# Designing an antibody Fv against Pneumocystis topoisomerase I damage affected protein 2

Target sequence: MTNSNCPISCESLRELCNSRLSSVLADTSYKECQAQLWNTEIIHSLLEGLKALAPRYKWILTSSIIETSSNISLGIHSAQGAYWNCEKDGMLTHEWSNQYLRVVLSLSWIQL

Starting Fv: VH: EVQLVESGGGLVQPGGSLRLSCATSGFTFTDQLFSWVRQPPGKALEWLGFIFTSPNIETTEYSASVKGRFSISRDNSQSILYLQMNTLRAEDSATYYCARNNIGNFALDYWGQGTSVTVSS VL: DIVMTQSPSSLAVSAGEKVTMSCKSSQSLGYGGSSALPLAWYQQKPGQSPKLLIYWGKKRYSGVPDRFTGSGSGTDFTLTINGVQAEDLAVYYCKQSSPSGTFGGGTKLELK

Here is the predicted structure of the unmutated complex.
């Protein structure tokens, strides 16, 4: 259900994500003053790549950077609602980390 | 071993057409990004267009210099890319390369050896 | 469209010397002024196909010797060869690494 209709293969989508996250973050440790800039760069870089590969889709991206050295346990619940074409629209969640931080991406696509 | 091999070049008259082929091997053909690039003798490289091949989507873009005259297509069963060149002009004379773009960074990491096209009366 | 301008068009150096060549883009590449950039450098030896040297502005491709260094930001990018060898005789091209990015005009490197 969730990944069977990726506009590019889910493996290639994850490869794009990993490459762009590594280019922005590499082995950087968490810096609160930089996190907003990093998220802007991550989203911009990913949107440019996705627009080039799958221009007939609208993409909605969310990026959350989480410091892993913090011992805070967070309960997070989120929900989205929309009218979907289940055969063509979809979403994927991707995680990436280095030794200091974790990023959670949510990618949603809607075929035009 | 990743390989790309161009073929189909030759001599053609102005206004004519020619179809170049790029045989690929050593990787899974689908979900790959490919470009055609040309180089006139003694001149710089010129990007011509790309195709992204996927089971559910095909995306192409062309440079302004060839848009409307050239088209890129694929045969997934044979793992071959094509460049159809129509309405050829003398300035289209060049060595034509196919190359694979890395999906993550879009750099052209594998290149064929090229095939020569001469447009002459 | 982003235009890539390379200089000089050619240069001649002695083996072992340091060589620097320039690539300038008509618009700033990247976001926020200083992250990894969608710029690549290619080497084309006489009679051969181009080969990738540098991607993301400064990351060496697999197998590329340490003497090749990419640097720069904004609109100004540089390829440096520290200790030129005979095998480095080639034309060097920069390209914005978007799928539809254009090449610069090239810099031809010759040995005296």

The heavy chain meets a target loop around Pro7 and a largely helical surface that includes Glu15, Ser19, Arg20 and Leu53. The light chain reaches target Ser19, Ser23, Glu41 and Ala52. Numbering is sequential along each chain. All structures and outcomes here are computed predictions, not measurements.

Each trial is compared with the reference, the best design up to that point.

## Trial 1: CDR-H3 and CDR-L3

Heavy-chain Gly104Ile is paired with light-chain Ser98Thr. The Gly104 backbone hydrogen-bonds to target Ser19 and Arg20, while Ser98 has no lasting contact.

Tighter binding is computed for the pair, which becomes the reference. Ile104 keeps the Arg20 bond and packs against target Glu15 and Leu16. Light-chain hydrogen bonds to target Glu41 and His44 appear, and packing against Ser23 is lost. Extra nonpolar contact may help, but neither replacement is tested alone.

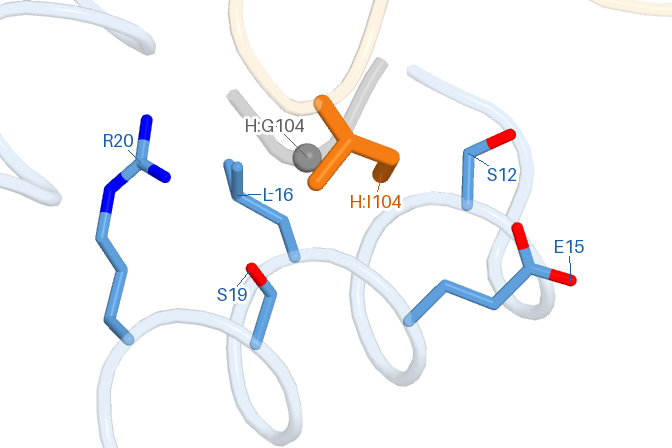
Heavy-chain Gly104Ile (old side chain gray, new orange) with target Glu15, Leu16, Ser19 and Arg20 (blue). Only one of the repeated predictions is pictured each time, with dashes for its possible hydrogen bonds; only those that persist from model to model count as bonds in the text.

## Trial 2: CDR-H1

Heavy-chain Leu33Gln replaces a leucine resting against target Leu53.

With this replacement present, the Fv's hold is predicted to loosen greatly. The variant cannot be placed reliably on the target. A polar amide probably makes a poor partner for leucine.

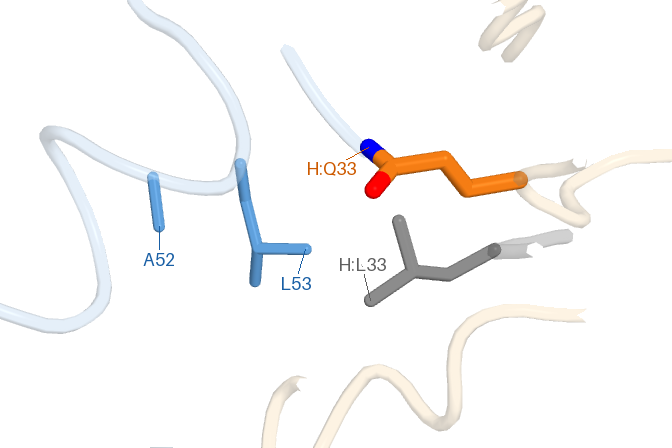
Heavy-chain Leu33Gln with target Ala52 and Leu53.

## Trial 3: CDR-L1

Light-chain Gly33Lys adds a positive charge where glycine only grazes target Glu41.

The computed verdict on binding is roughly steady, and the reference stays. The lysine finds no stable partner despite the nearby acid, and light-chain Ser34 loses its backbone bond to Glu41.

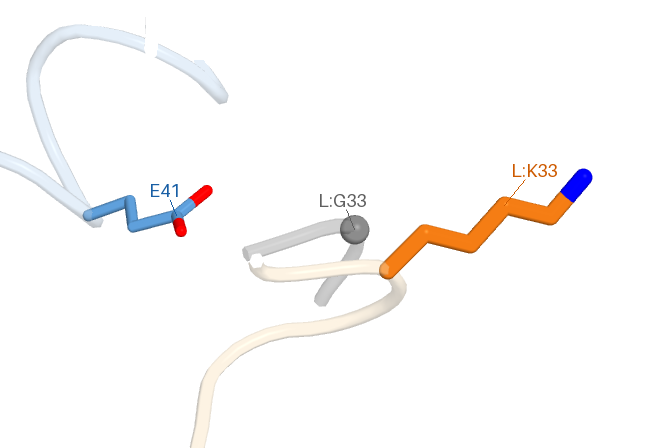
Light-chain Gly33Lys with target Glu41.

## Trial 4: CDR-H2, CDR-H3 and CDR-L1

Heavy-chain Ser54Ile, Ile103Asn and Ile104Met accompany light-chain Tyr31Gln. Ser54 hydrogen-bonds to the target's Pro7 backbone and Tyr31 to its His44. The two isoleucines cover target Leu53, Glu15 and Leu16.

Next to the reference, this variant is predicted to bind far worse. No dependable pose emerges, so lost hydrogen bonds and nonpolar packing are only plausible causes.

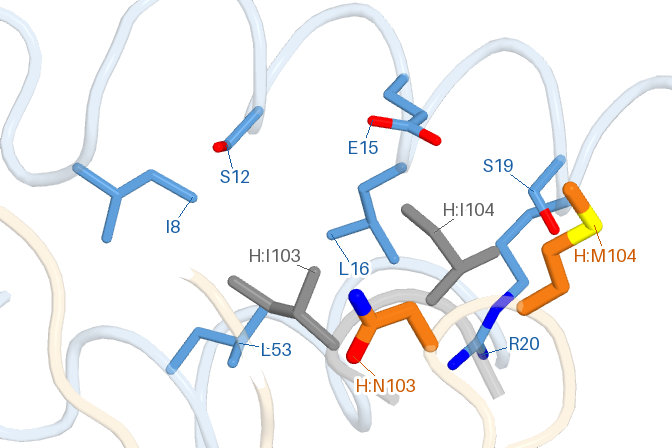
Heavy-chain Ile104Met and Ile103Asn with target Glu15, Leu16, Arg20 and Leu53.

## Trial 5: CDR-H1

Heavy-chain Phe29Ser removes a ring that has no consistent target contact.

Here the replacement raises predicted binding and enters the reference. Ser29 merely brushes target Ser12. Heavy-chain Asn56 gains packing against target Cys6, while light-chain Tyr31 loses its hydrogen bond to target His44. Direct contacts do not explain the gain, which may reflect neighbouring loops settling differently.

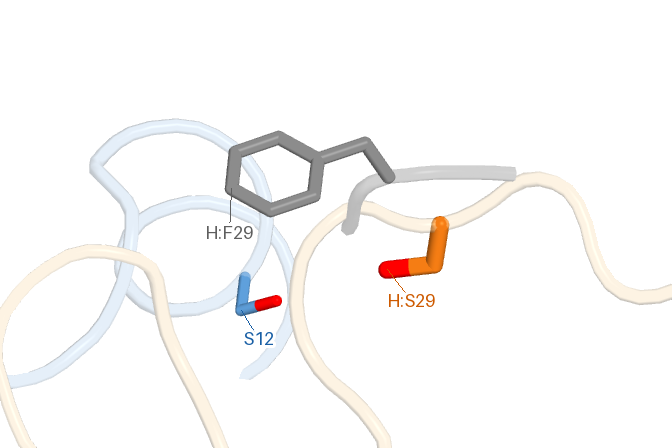
Heavy-chain Phe29Ser with target Ser12, the old binder overlaid on the new pose.

## Trial 6: CDR-H2 and CDR-L1

Heavy-chain Asn56Arg and Ile57Arg join light-chain Tyr31Gln and Gly33Asp. Asn56 bonds to the target backbone at Ser4 and Cys6, and Ile57 lies against target Pro7, Ala54 and Tyr57. Tyr31 covers target Glu41 and His44, with Gly33 just reaching Glu41.

With these four, the Fv is expected to bind much less avidly. The arginines form hydrogen bonds, but the Cys6 and Ala54 contacts disappear. Gln31 disengages, and Asp33 sits close to Glu41. Lost packing and repulsion between the acids may both contribute.

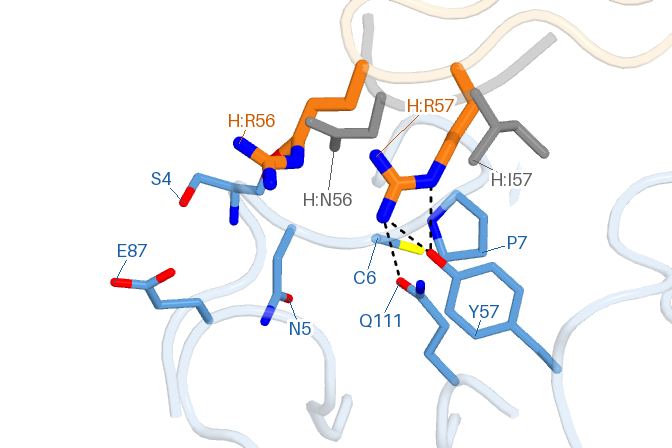
Heavy-chain Asn56Arg and Ile57Arg with target Ser4, Asn5, Cys6, Pro7, Tyr57 and Gln111.

## Trial 7: CDR-L1

Light-chain Ser34Thr alters a serine that bonds to target Glu41 through both backbone and side chain.

Essentially unaltered binding is computed, so the reference stays. Thr34 only skims Glu41, suggesting that the serine's bonds add little overall.

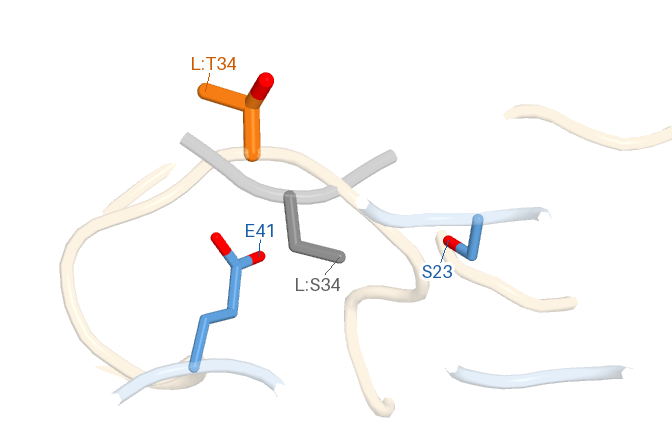
Light-chain Ser34Thr with target Ser23 and Glu41.

## Trial 8: CDR-H3

Heavy-chain Asn105Thr changes a residue without a regular partner on the target.

With threonine present, the modelled hold stays about the same, and the reference is kept. Thr105 also makes no lasting contact, which probably explains the tolerance.

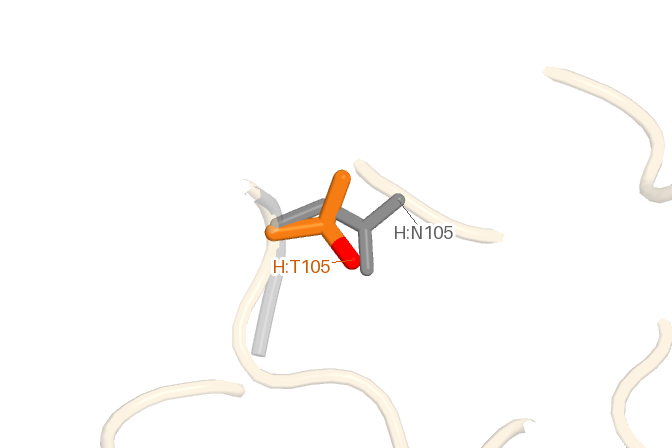
Heavy-chain Asn105Thr, with no target residue near enough to draw.

## Trial 9: The three heavy-chain CDRs

The heavy-chain replacements are Asp31Met, Ser54Tyr, Thr59Ile and Phe106Leu. Asp31 hydrogen-bonds to target Ser9 and Ser12, while Ser54 and Thr59 bond to the target backbone at Pro7 and Leu53, respectively. Phe106 lies over target Gly49 and Leu53.

The predicted verdict is greatly worsened binding, with no trustworthy pose. Removing three hydrogen-bonding side chains is a likely cost, though their effects cannot be separated from that of the lost ring.

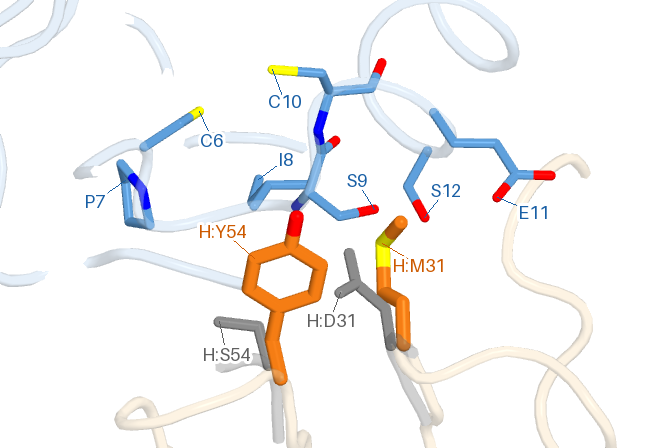
Heavy-chain Asp31Met and Ser54Tyr overlaid on the earlier pose, with target Cys6 through Ser12.

## Trial 10: CDR-H2, CDR-H3 and CDR-L1

Heavy-chain Thr59Asp, Ile104Val and Phe106Tyr come with light-chain Ala36Gly. On the target, Thr59 touches Leu53 and Pro55, Ile104 meets Glu15, Leu16 and Arg20, and Phe106 covers Gly49 and Leu53. The Ala36 backbone bonds to target Ser23.

Next to the reference, the variant is modelled as binding far worse. Asp59 gains a salt bridge to target Arg56 and Tyr106 a bond to the Gly49 backbone, but the bonds to Leu53 and Ser23 go. The new polar contacts may not repay the cost of shedding water beside a nonpolar patch.

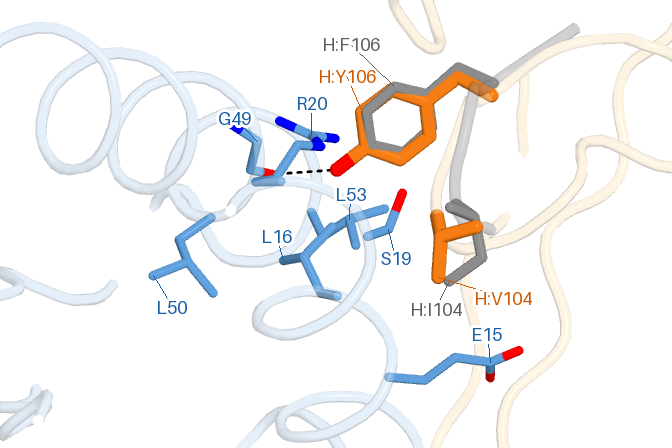
Heavy-chain Ile104Val and Phe106Tyr with target Glu15, Leu16, Ser19, Gly49 and Leu53.

## Trial 11: CDR-H2 and CDR-L1

Heavy-chain Phe52Ile and light-chain Tyr31Gln replace two aromatic residues. Phe52 spans target Ile8 and Leu53, and Tyr31 rests against target Glu41 and His44.

With both, the Fv is expected to bind much less avidly. Ile52 reaches only Leu53, and Gln31 has no lasting contact. The smaller side chains probably cover too little surface, although either could dominate the loss.

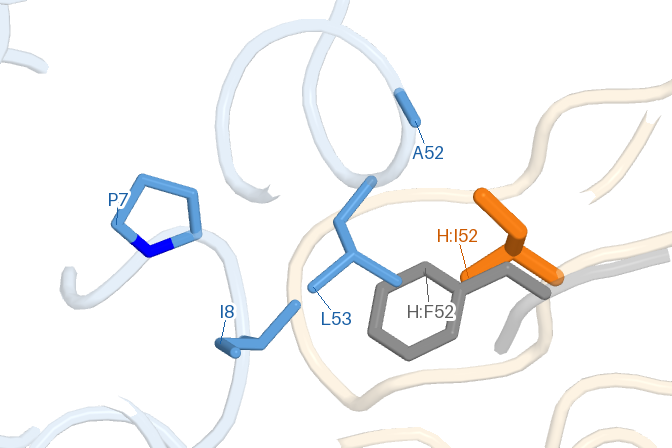
Heavy-chain Phe52Ile with target Pro7, Ile8, Ala52 and Leu53.

## Trial 12: CDR-H2 and CDR-L1

Heavy-chain Ser54Arg is combined with light-chain Tyr31His. Ser54 bonds to the target's Pro7 backbone, and Tyr31 contacts its Glu41 and His44.

Far weaker binding is computed for the pair. Arg54 bonds to the target's Cys6 backbone, while heavy-chain Asn56 loses its bonds there and at Ser4. His31 bonds to Glu41 but leaves His44. The long arginine may disrupt a closely fitted loop, with the smaller ring possibly adding to the loss.

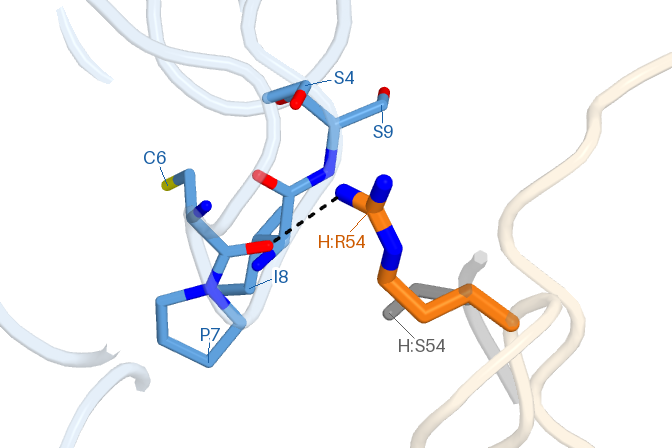
Heavy-chain Ser54Arg with target Ser4 and Cys6 through Ser9.

## Trial 13: CDR-H3 and CDR-L1

Heavy-chain Asn102Ser, Ile104Gly and Asn105Thr join light-chain Ser34Thr. Neither asparagine has a persistent contact. Ile104 meets target Glu15, Leu16 and Arg20, and Ser34 bonds to target Glu41.

Here the combination raises predicted binding and becomes the reference. The restored Gly104 bonds through its backbone to target Glu15, Ser19 and Arg20, and heavy-chain Ile103 now packs against target Ser12, Glu15 and Leu16. Ser102 and Thr105 touch the target only lightly. Ile103 seems to take over the packing that Ile104 supplied, so the best residue at 104 may depend on its neighbours. Both threonine replacements are neutral alone, and no single change can be credited.

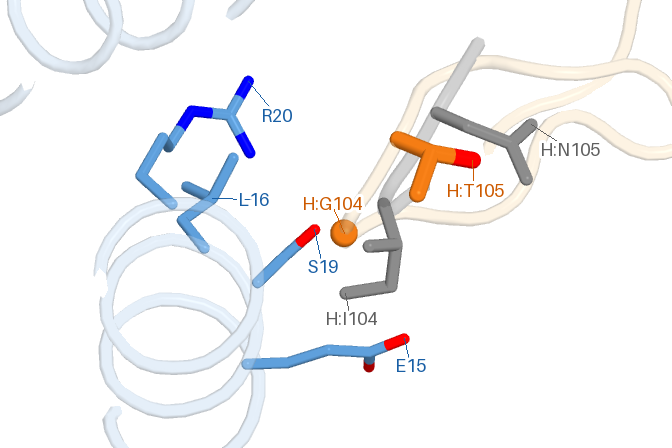
Heavy-chain Ile104Gly and Asn105Thr with target Glu15, Leu16, Ser19 and Arg20.

## Trial 14: CDR-H2 and CDR-L1

Heavy-chain Asn56Asp is paired with light-chain Tyr31Arg. Asn56 bonds to the target backbone at Ser4 and Cys6, and Tyr31 now covers target Glu41, His44, Ser45 and Glu48.

The computed verdict is worsened binding. Asp56 loses both bonds, perhaps because a carboxylate cannot donate hydrogen bonds as an amide does. Arg31 bonds to Glu41 and His44 but gives up Ser45 and Glu48, which may also matter.

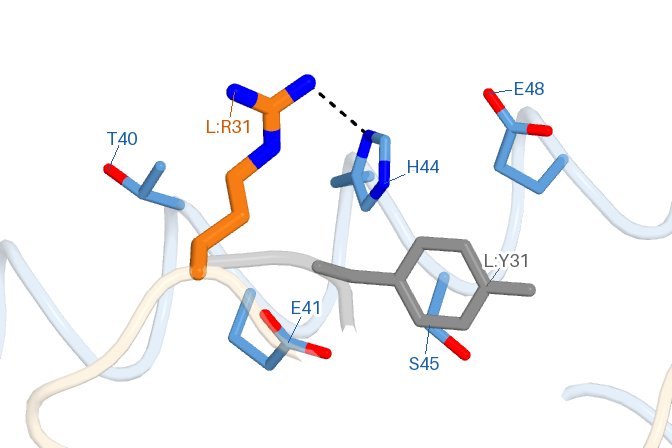
Light-chain Tyr31Arg with target Glu41, His44, Ser45 and Glu48.

## Trial 15: CDR-H3 and CDR-L1

Heavy-chain Thr105His accompanies light-chain Tyr31Lys. Thr105 grazes target Ser19 and Arg20, while Tyr31 lies along the target helix from Glu41 to Glu48.

Next to the reference, this variant is predicted to bind worse. His105 remains peripheral. Lys31 makes a backbone bond to Glu41 but packs only against target His44, so the lost ring is the likelier cause.

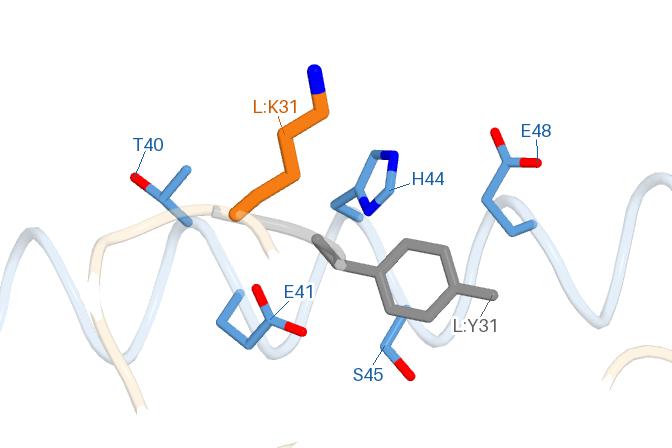
Light-chain Tyr31Lys with target Glu41, His44, Ser45 and Glu48.

## The final design

The best design overall comes from trial 13: VH: EVQLVESGGGLVQPGGSLRLSCATSGFTSTDQLFSWVRQPPGKALEWLGFIFTSPNIETTEYSASVKGRFSISRDNSQSILYLQMNTLRAEDSATYYCARNSIGTFALDYWGQGTSVTVSS VL: DIVMTQSPSSLAVSAGEKVTMSCKSSQSLGYGGTSALPLAWYQQKPGQSPKLLIYWGKKRYSGVPDRFTGSGSGTDFTLTINGVQAEDLAVYYCKQSTPSGTFGGGTKLELK

It carries heavy-chain Phe29Ser, Asn102Ser and Asn105Thr with light-chain Ser34Thr and Ser98Thr. It is predicted to bind far better than the starting Fv, with moderate confidence in the modelled interface.

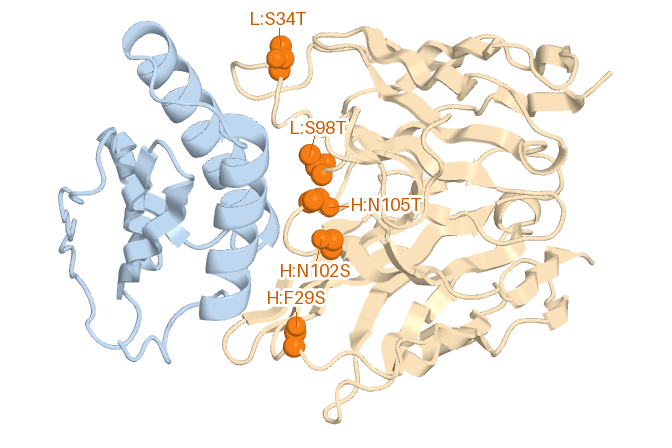
The final complex, with the target pale blue, the Fv pale orange and side chains that differ from the start as orange spheres.

## What the target wants

The predictions favor a nonpolar cluster around target Leu53, formed by heavy-chain Leu33, Phe52 and Phe106 and edged by a hydrogen bond from Thr59. Along target Ser4 to Ser12, they favor compact hydrogen-bonding side chains (heavy-chain Asp31, Ser54 and Asn56), with serine preferred to phenylalanine at nearby heavy-chain position 29. Target Glu15 and Leu16 suit an isoleucine at heavy-chain 103 or 104, best seen as Ile103 beside Gly104. The target helix from Glu41 to Glu48 suits the broad ring of light-chain Tyr31. Every variant lacking it fares worse, though each carries other replacements too.

The predictions argue against adding polar groups around target Leu53, placing bulky or charged residues at heavy-chain 54 and 56, and trading aromatic packing for charge. Of these warnings, only the one from heavy-chain Leu33Gln rests on an isolated replacement.